# Side-chain replacements in a minibinder against Dongia TsaE

The target was TsaE from Dongia, the tRNA (adenosine(37)-N6)-threonylcarbamoyltransferase complex ATPase subunit type 1.

Target sequence: MEPAKDISVLFARTLPDEAATAALAQDLASFLRPGDVLALWGDLGAGKTSFARALITRLSAEAEDVPSPTFTLVQTYPGQVGETNEPVELWHFDLYRLTAPEQAYDLAIEEAFQDGISLIEWPVRLGYLLPAKRLDLNLTLTEKAGQRRAEIAGNEVWHRRLAPLMTGEA

Starting minibinder sequence: SRKEFLDKLDILLEFIKKLPKDRRFARKYMEFKNSFKLVRDLYEKGELTEEDWEEFLKSFKYFLKFLIKKMEEQ

Backbone model:
């Protein structure tokens, strides 16, 4: 039985520069748990990779000097979450070059969605495999050079979990 | 040349395929193998850009880190 749709925009931020993108990533990192999926939407150059790198750097000591998964399609990192630093695998997918959703099984995507934290660039490439329970980060360029706008959307579970970020006091 | 480098990597990957692998190394091998397949395809189509090549070399350098550690454990 497919779950009923209940996705809404939870909050939005103007990101004037890369430091603001990193700050958003750091704020969200505090709320992530094993099994979470973040879908990163936006055109080329919208800041998806910068956001993903910042989040992984916050959660993993081994993130520095790791290449973008542009050609590997997936890159994994040992990470940790929560007050007890619970170990978790971080999965960074860049699916731009994926040609059919079924190829994602060769990237161990079922393991990622069950046990890890997944950051997915170009989530449209997954089609029906993209989990309904995900958090959507929509990045768009504004008219100001270097500035992005981020819209964060999710279901009621995400709404409740991210409530501290939605009080207007970042 | 890029062709000579890719041909040598093909040989290297066939050698690595035969090594016993723990889970972490096997995952890094598959990640790099995905990268190699895409770059070789782009090369053969004449669609491999300088930016693509530079990103591929970063992926190879990263994989080398795991390969060197694997060989030191032999």
């Amino acid at each position: 039985m497919e779950p009923a749709k209940d996705i809404s925009v939870l909050f939005a931020r103007t990101l004037p520069d890369e430091a603001a993108t990193a700050a958003l990533a750091q704020d969200l990192a505090s709320f992530l748990r094993p099994g979470d999926v973040l879908a990163l939407w936006g055109d080329l150059g919208a800041g998806k990779t910068s956001f993903a790198r910042a989040l992984i750097t916050r959660l993993s000591a081994e993130a520095e000097d790791v290449p973008s998964p542009t050609f590997t399609l997936v890159q994994t990192y040992p990470g940790q979450v929560g007050e007890t630093n619970e170990p978790v695998e971080l999965w960074h997918f860049d699916l731009y070059r994926l040609t059919a959703p079924e190829q994602a099984y060769d990237l161990a995507i079922e393991e990622a969605f069950q046990d890890g934290i997944s950051l997915i660039e170009w989530p449209v490439r997954l089609g029906y495999l993209l989990p309904a329970k995900r958090l959507d980060l929509n990045l768009t360029l504004t008219e100001k050079a270097g500035q992005r706008r981020a819209e964060i959307a999710g279901n009621e579970v995400w709404h409740r979990r991210l409530a501290p970020l939605m009080t207007g006091e970042a | 040349s890029r062709k000579e480098f890719l041909d040598k990597l093909d040989i290297l990957l066939e050698f690595i395929k035969k090594l016993p692998k723990d889970r972490r190394f096997a995952r890094k091998y598959m990640e790099f193998k995905n990268s190699f397949k895409l770059v070789r395809d782009l090369y053969e189509k004449g669609e491999l850009t300088e930016e693509d090549w530079e990103e591929f070399l970063k992926s190879f350098k990263y994989f080398l880190k795991f390969l060197i550690k694997k060989m030191e454990e032999q």

All target–binder structures here were modelled, and the outcomes drawn from them are predictions, not measurements.

## Glutamate 31 to lysine

Changing binder glutamate 31 to lysine made the modelled interface deteriorate sharply, and the starting design remained the incumbent. From helix 2, Glu31 had rested against target Thr72 and Val74 and hydrogen-bonded to the strand residues Gln75 and Thr76. The lysine design could not be placed reliably on the target. A likely reason is that a lysine side chain cannot accept hydrogen bonds as a carboxylate does.

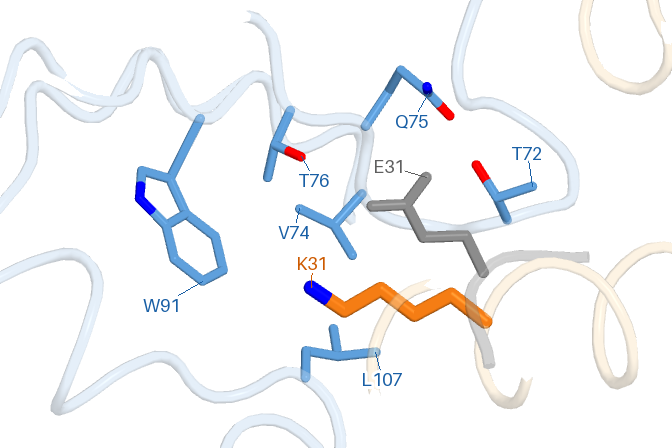
Binder glutamate 31 (gray) to lysine (orange), with target Thr72, Val74, Gln75 and Thr76 among the residues in blue. These views use one predicted model apiece and draw its polar contacts as dashes; the text goes by what most predictions agree on, which may be fewer bonds.

## Lysine 28 to tyrosine

The design changing binder lysine 28 to tyrosine ranked worse and was dropped. Lys28, on helix 2, had formed hydrogen bonds with the backbone and side chain of target Thr76. Tyrosine left the binding arrangement uncertain, perhaps because its rigid ring could not position a donor as the flexible lysine had.

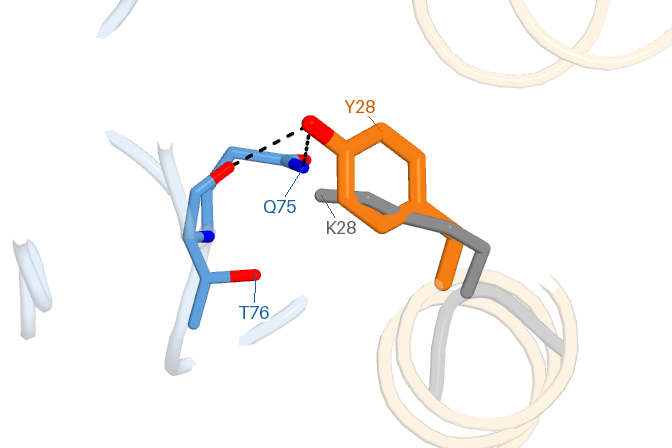
Binder lysine 28 to tyrosine, beside target Gln75 and Thr76.

## Leucine 38 to aspartate

Binder leucine 38 to aspartate was predicted to impair binding and was not kept. The helix 2 leucine had nestled against target Phe71, Leu73 and Arg97, whereas aspartate yielded no dependable complex. Losing nonpolar surface and putting a charge near Phe71 probably outweighed any attraction to Arg97.

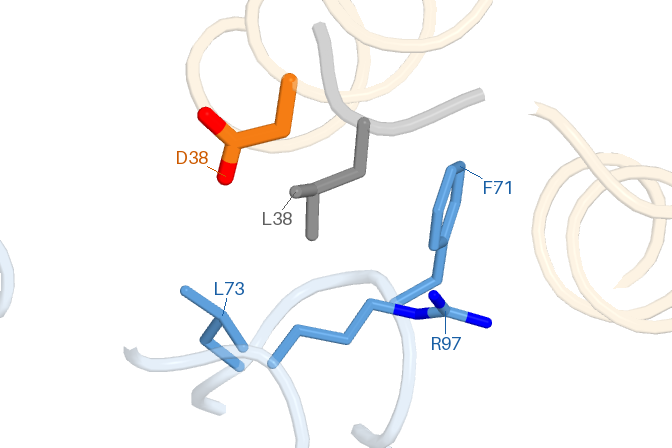
Binder leucine 38 to aspartate, with target Phe71, Leu73 and Arg97.

## Glutamate 55 to asparagine

With binder glutamate 55 changed to asparagine, the ranking hardly moved and the incumbent stayed. Glu55, on helix 3, had leaned on target Phe71, while the shorter asparagine made no lasting contact. This part of the packing around the ring appeared dispensable.

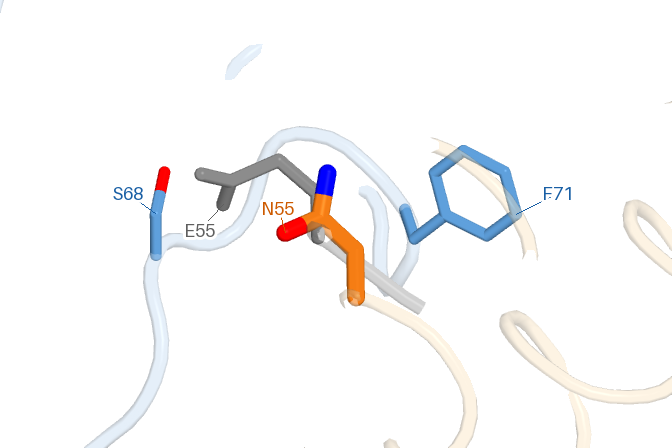
Binder glutamate 55 to asparagine, near target Ser68 and Phe71.

## Leucine 38 to phenylalanine

The calculation was about neutral on binder leucine 38 to phenylalanine, so leucine was retained. The ring met the same target residues, Phe71, Leu73 and Arg97. Elsewhere, binder Met30 gained contact with target Leu107, and binder Asp52 lost its salt bridge to Arg97. Taken with the aspartate result, this suggested that nonpolar bulk mattered more here than exact shape.

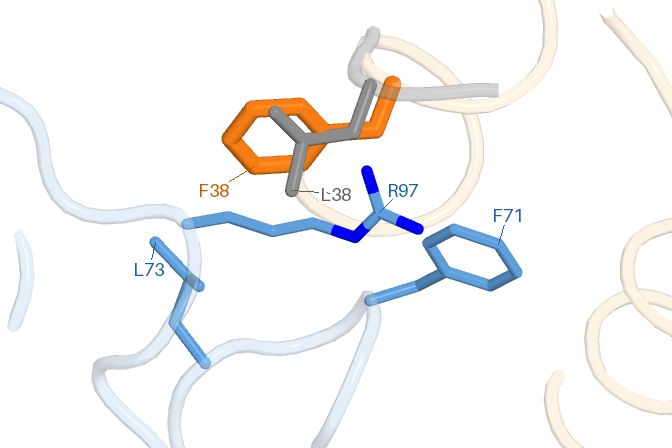
Binder leucine 38 to phenylalanine, with target Phe71, Leu73 and Arg97.

## Arginine 24 to histidine

Changing binder arginine 24 to histidine left predicted binding much the same, and the incumbent stood. This helix 2 position gave up a salt bridge to target Glu62 and found no steady new partner, while binder Met30 settled against target Leu107. The Glu62 pairing did not seem essential.

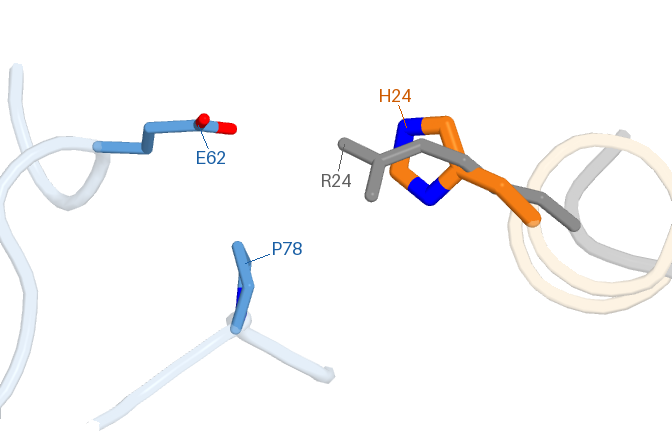
Binder arginine 24 to histidine, with target Glu62 and Pro78.

## Serine 59 to leucine

Binder serine 59 to leucine ranked about level with the incumbent and was not adopted. The helix 3 serine had only grazed target Pro67 and Thr72. Leucine reached target Phe71, but binder Lys28 lost its hydrogen bond to the side chain of target Thr76. The added packing brought no evident net benefit.

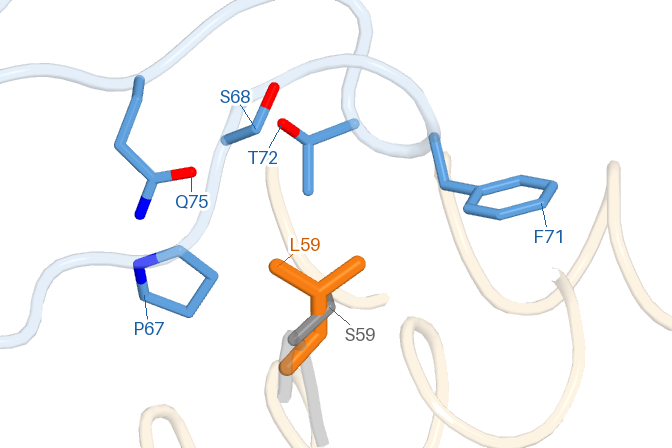
Binder serine 59 to leucine, near target Pro67, Phe71 and Thr72.

## Lysine 58 to methionine

The calculation disfavored binder lysine 58 to methionine, and it was discarded. Lys58, on helix 3, had merely brushed target Pro67, yet with methionine the model could not confidently position the binder. So faint a contact did not explain the loss.

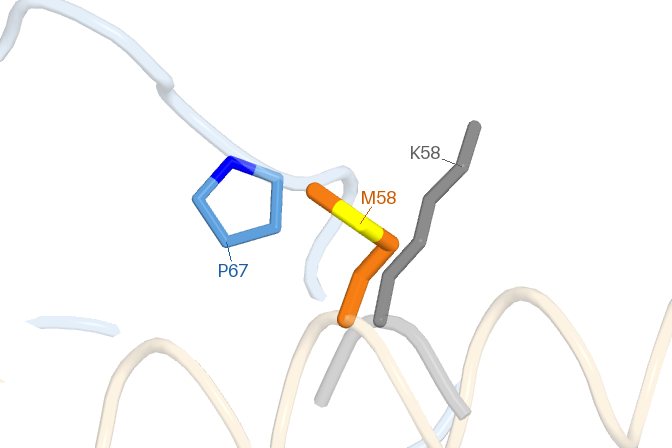
Binder lysine 58 to methionine, beside target Pro67.

## Arginine 27 to isoleucine

By the model, changing binder arginine 27 to isoleucine left the design about as likely to bind, so the incumbent remained. Arg27, on helix 2, had lain against target Thr76 and Trp91 and formed salt bridges with Glu89 and Glu111. Isoleucine preserved the packing without the bridges, and binder Met30 picked up target Leu107. A positive charge was apparently not required at position 27.

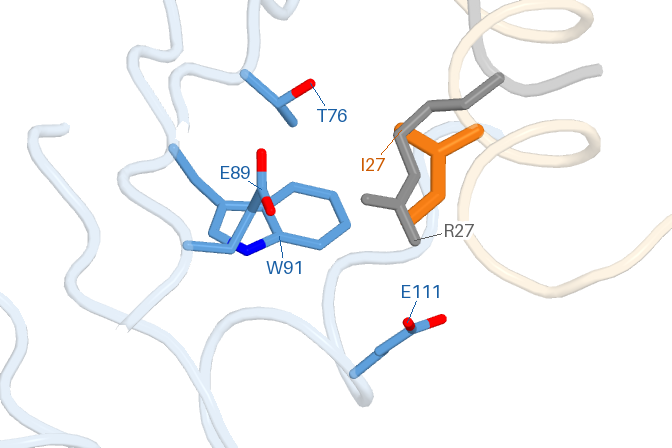
Binder arginine 27 to isoleucine, with target Thr76, Glu89, Trp91 and Glu111.

## Arginine 27 to leucine

With binder arginine 27 changed to leucine, the modelled interface improved greatly, and this design became the incumbent. Leucine also gave up the arginine's salt bridges, but it fitted against target Glu89 as well as Thr76 and Trp91, all strand residues. Binder Arg24 switched its salt bridge from target Glu62 to Glu89 and met Pro78. Binder Met30 gained target Leu107, while binder Lys28 lost its bond to the Thr76 side chain.

Isoleucine is similarly hydrophobic, so shape probably made the difference: leucine branches farther from the backbone and also suits a helix better. The Met30 contact alone was an unlikely explanation, having appeared in neutral designs too.

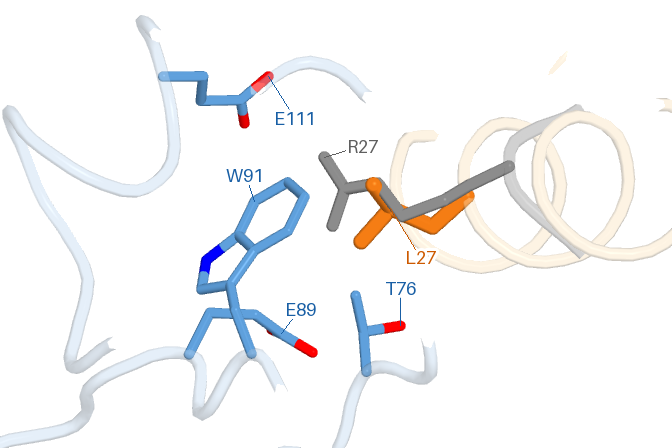
Binder arginine 27 to leucine, with target Thr76, Glu89, Trp91 and Glu111.

## Arginine 23 to methionine

Binder arginine 23 to methionine ranked far worse than the Leu27 incumbent and was rejected. Arg23, on helix 2, had formed a salt bridge with target Glu111, while methionine held no stable contact. Farther along, binder Glu31 lost its packing with target Thr72 and its hydrogen bond to Gln75, and binder Asn34 lost its bond to the Thr72 backbone. Binder Phe56 did gain contact with target Phe71. The charge pair may have helped keep helix 2 aligned.

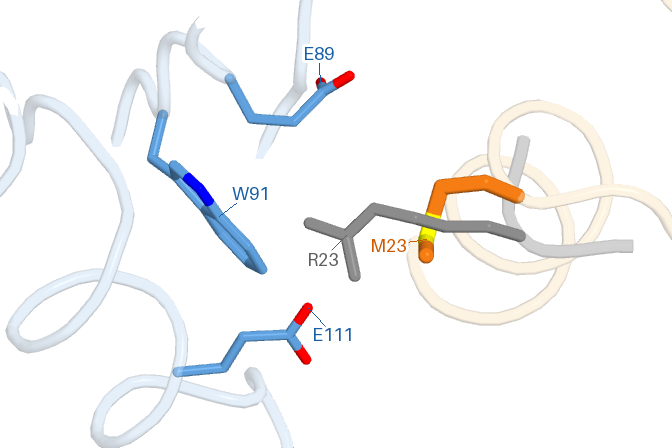
Binder arginine 23 to methionine, near target Glu89, Trp91 and Glu111.

## Methionine 30 to threonine

Changing binder methionine 30 to threonine was predicted to impair binding severely, so methionine stayed. It had extended from helix 2 to target Leu107, whereas threonine only skimmed Asp106. Binder Leu27 also lost contact with target Glu89, and binder Arg24 regained its bridge to target Glu62. The short, polar threonine probably could not cover the hydrophobic surface at Leu107.

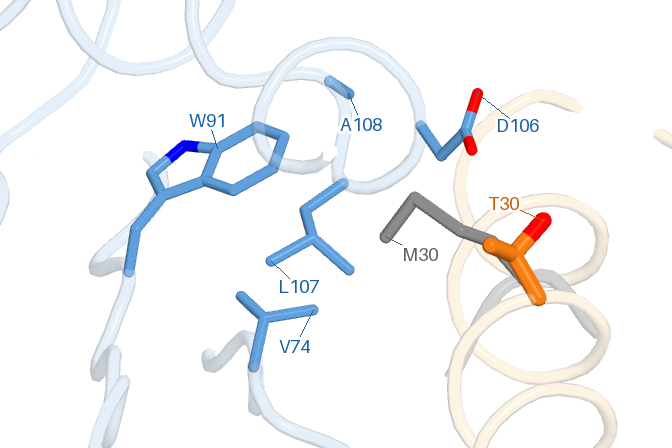
Binder methionine 30 to threonine, with target Val74, Trp91, Asp106 and Leu107.

## Serine 59 to arginine

Binder serine 59 to arginine made little difference to the ranking and was not carried forward. Where serine had scarcely reached the target, arginine lay against Pro67 and Thr72 and hydrogen-bonded to Gln75 and the backbone of Pro67 and Ser68. Binder Met30 gained target Trp91, and binder Asn34 bonded to the backbone of target Asp106. However, binder Glu31 and Asn34 both lost their hold on Thr72, so gains and losses may have cancelled.

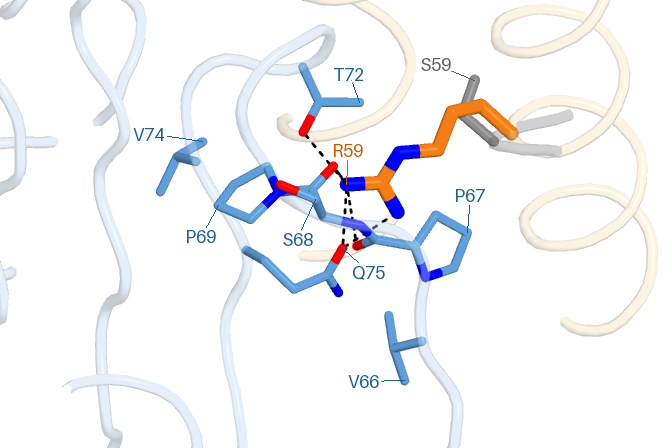
Binder serine 59 to arginine, with target Pro67, Ser68, Thr72 and Gln75.

## Aspartate 41 to arginine

The calculation favored binder aspartate 41 to arginine, which joined Leu27 in a new incumbent. The helix 2 aspartate had no consistent target partner, and arginine made only glancing contact with target Arg97, Thr99 and Gln103. Binder Phe56 came against target Phe71, while hydrogen bonds from binder Asn34 and Ser35 to the target backbone at Thr72 and Phe71 disappeared. These contacts did not clearly account for the gain.

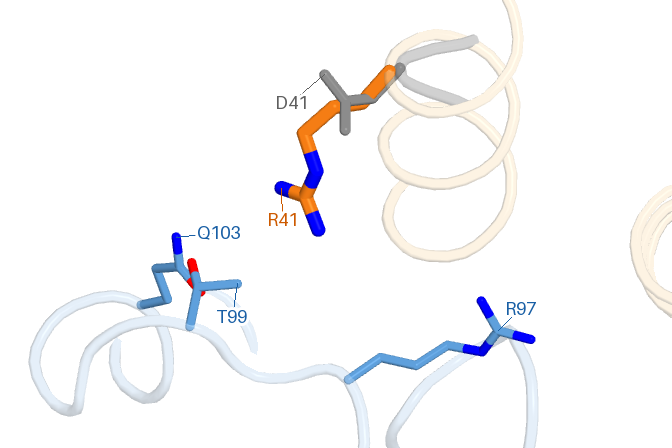
Binder aspartate 41 to arginine, near target Arg97, Thr99 and Gln103.

## Serine 35 to leucine

After binder serine 35 was changed to leucine, the modelled interface was about as good as before, and serine was kept. From helix 2, Ser35 had contacted target Phe71 and Thr72, but leucine met only Phe71. Binder Arg24 and Glu31 gained contacts with target Thr76, as did binder Met30 with target Trp91. In exchange, binder Arg23 lost a salt bridge to target Glu89, and Glu31 and Asn34 came away from target Thr72. The larger side chain seemed to redistribute contacts without net advantage.

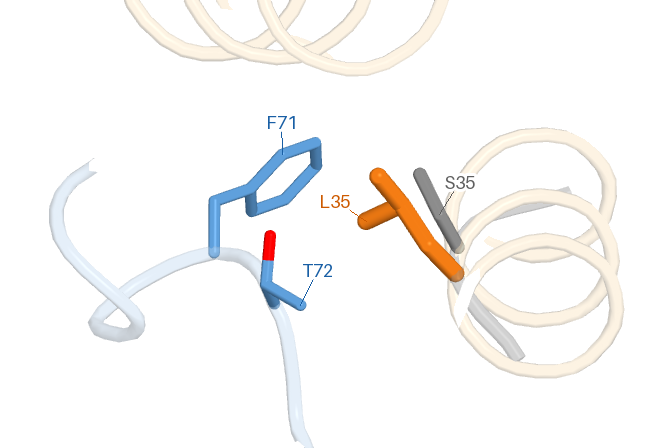
Binder serine 35 to leucine, beside target Phe71 and Thr72.

## The final design and what the predictions favor

The best design combined arginine 27 to leucine with aspartate 41 to arginine. It ranked far better than the start, and its interface was predicted with confidence.

Final sequence: SRKEFLDKLDILLEFIKKLPKDRRFALKYMEFKNSFKLVRRLYEKGELTEEDWEEFLKSFKYFLKFLIKKMEEQ

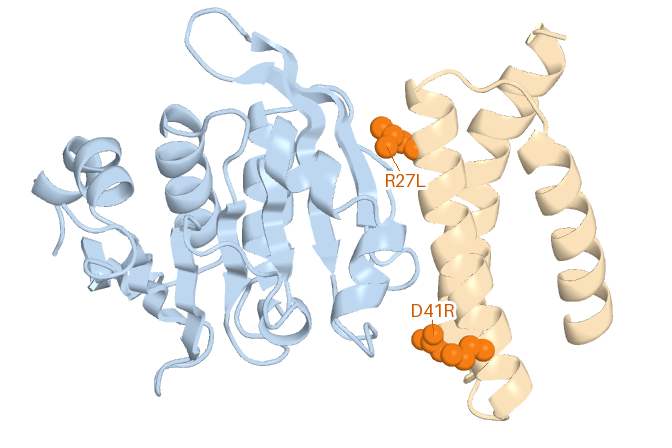
The final complex, with the target pale blue, the binder pale orange and the replaced side chains, Leu27 and Arg41, as orange spheres.

The predictions favor an interface carried mainly by binder helix 2. It needs nonpolar side chains at three sites: leucine at 27 against target Thr76, Glu89 and Trp91, a long residue such as methionine at 30 against target Leu107, and leucine or phenylalanine at 38 beside target Phe71. Binder Val39 and Leu42 also surround that ring, as does Phe56 from helix 3, though none was varied.

Among polar binder residues, the predictions favor arginine at 23 for target Glu89 and Glu111, a flexible donor such as lysine at 28 for target Thr76, and glutamate at 31 for target Gln75 and Thr76. They also prefer arginine at 41 and lysine at 58, for reasons the contacts leave open.

The replacements to avoid, by the model, are a reversed charge at 31, aspartate at 38, a short polar residue at 30, tyrosine at 28, and methionine in place of the positive charge at 23 or 58. The larger side chains tried at 35 and 59 offer no predicted gain, even where they add contacts.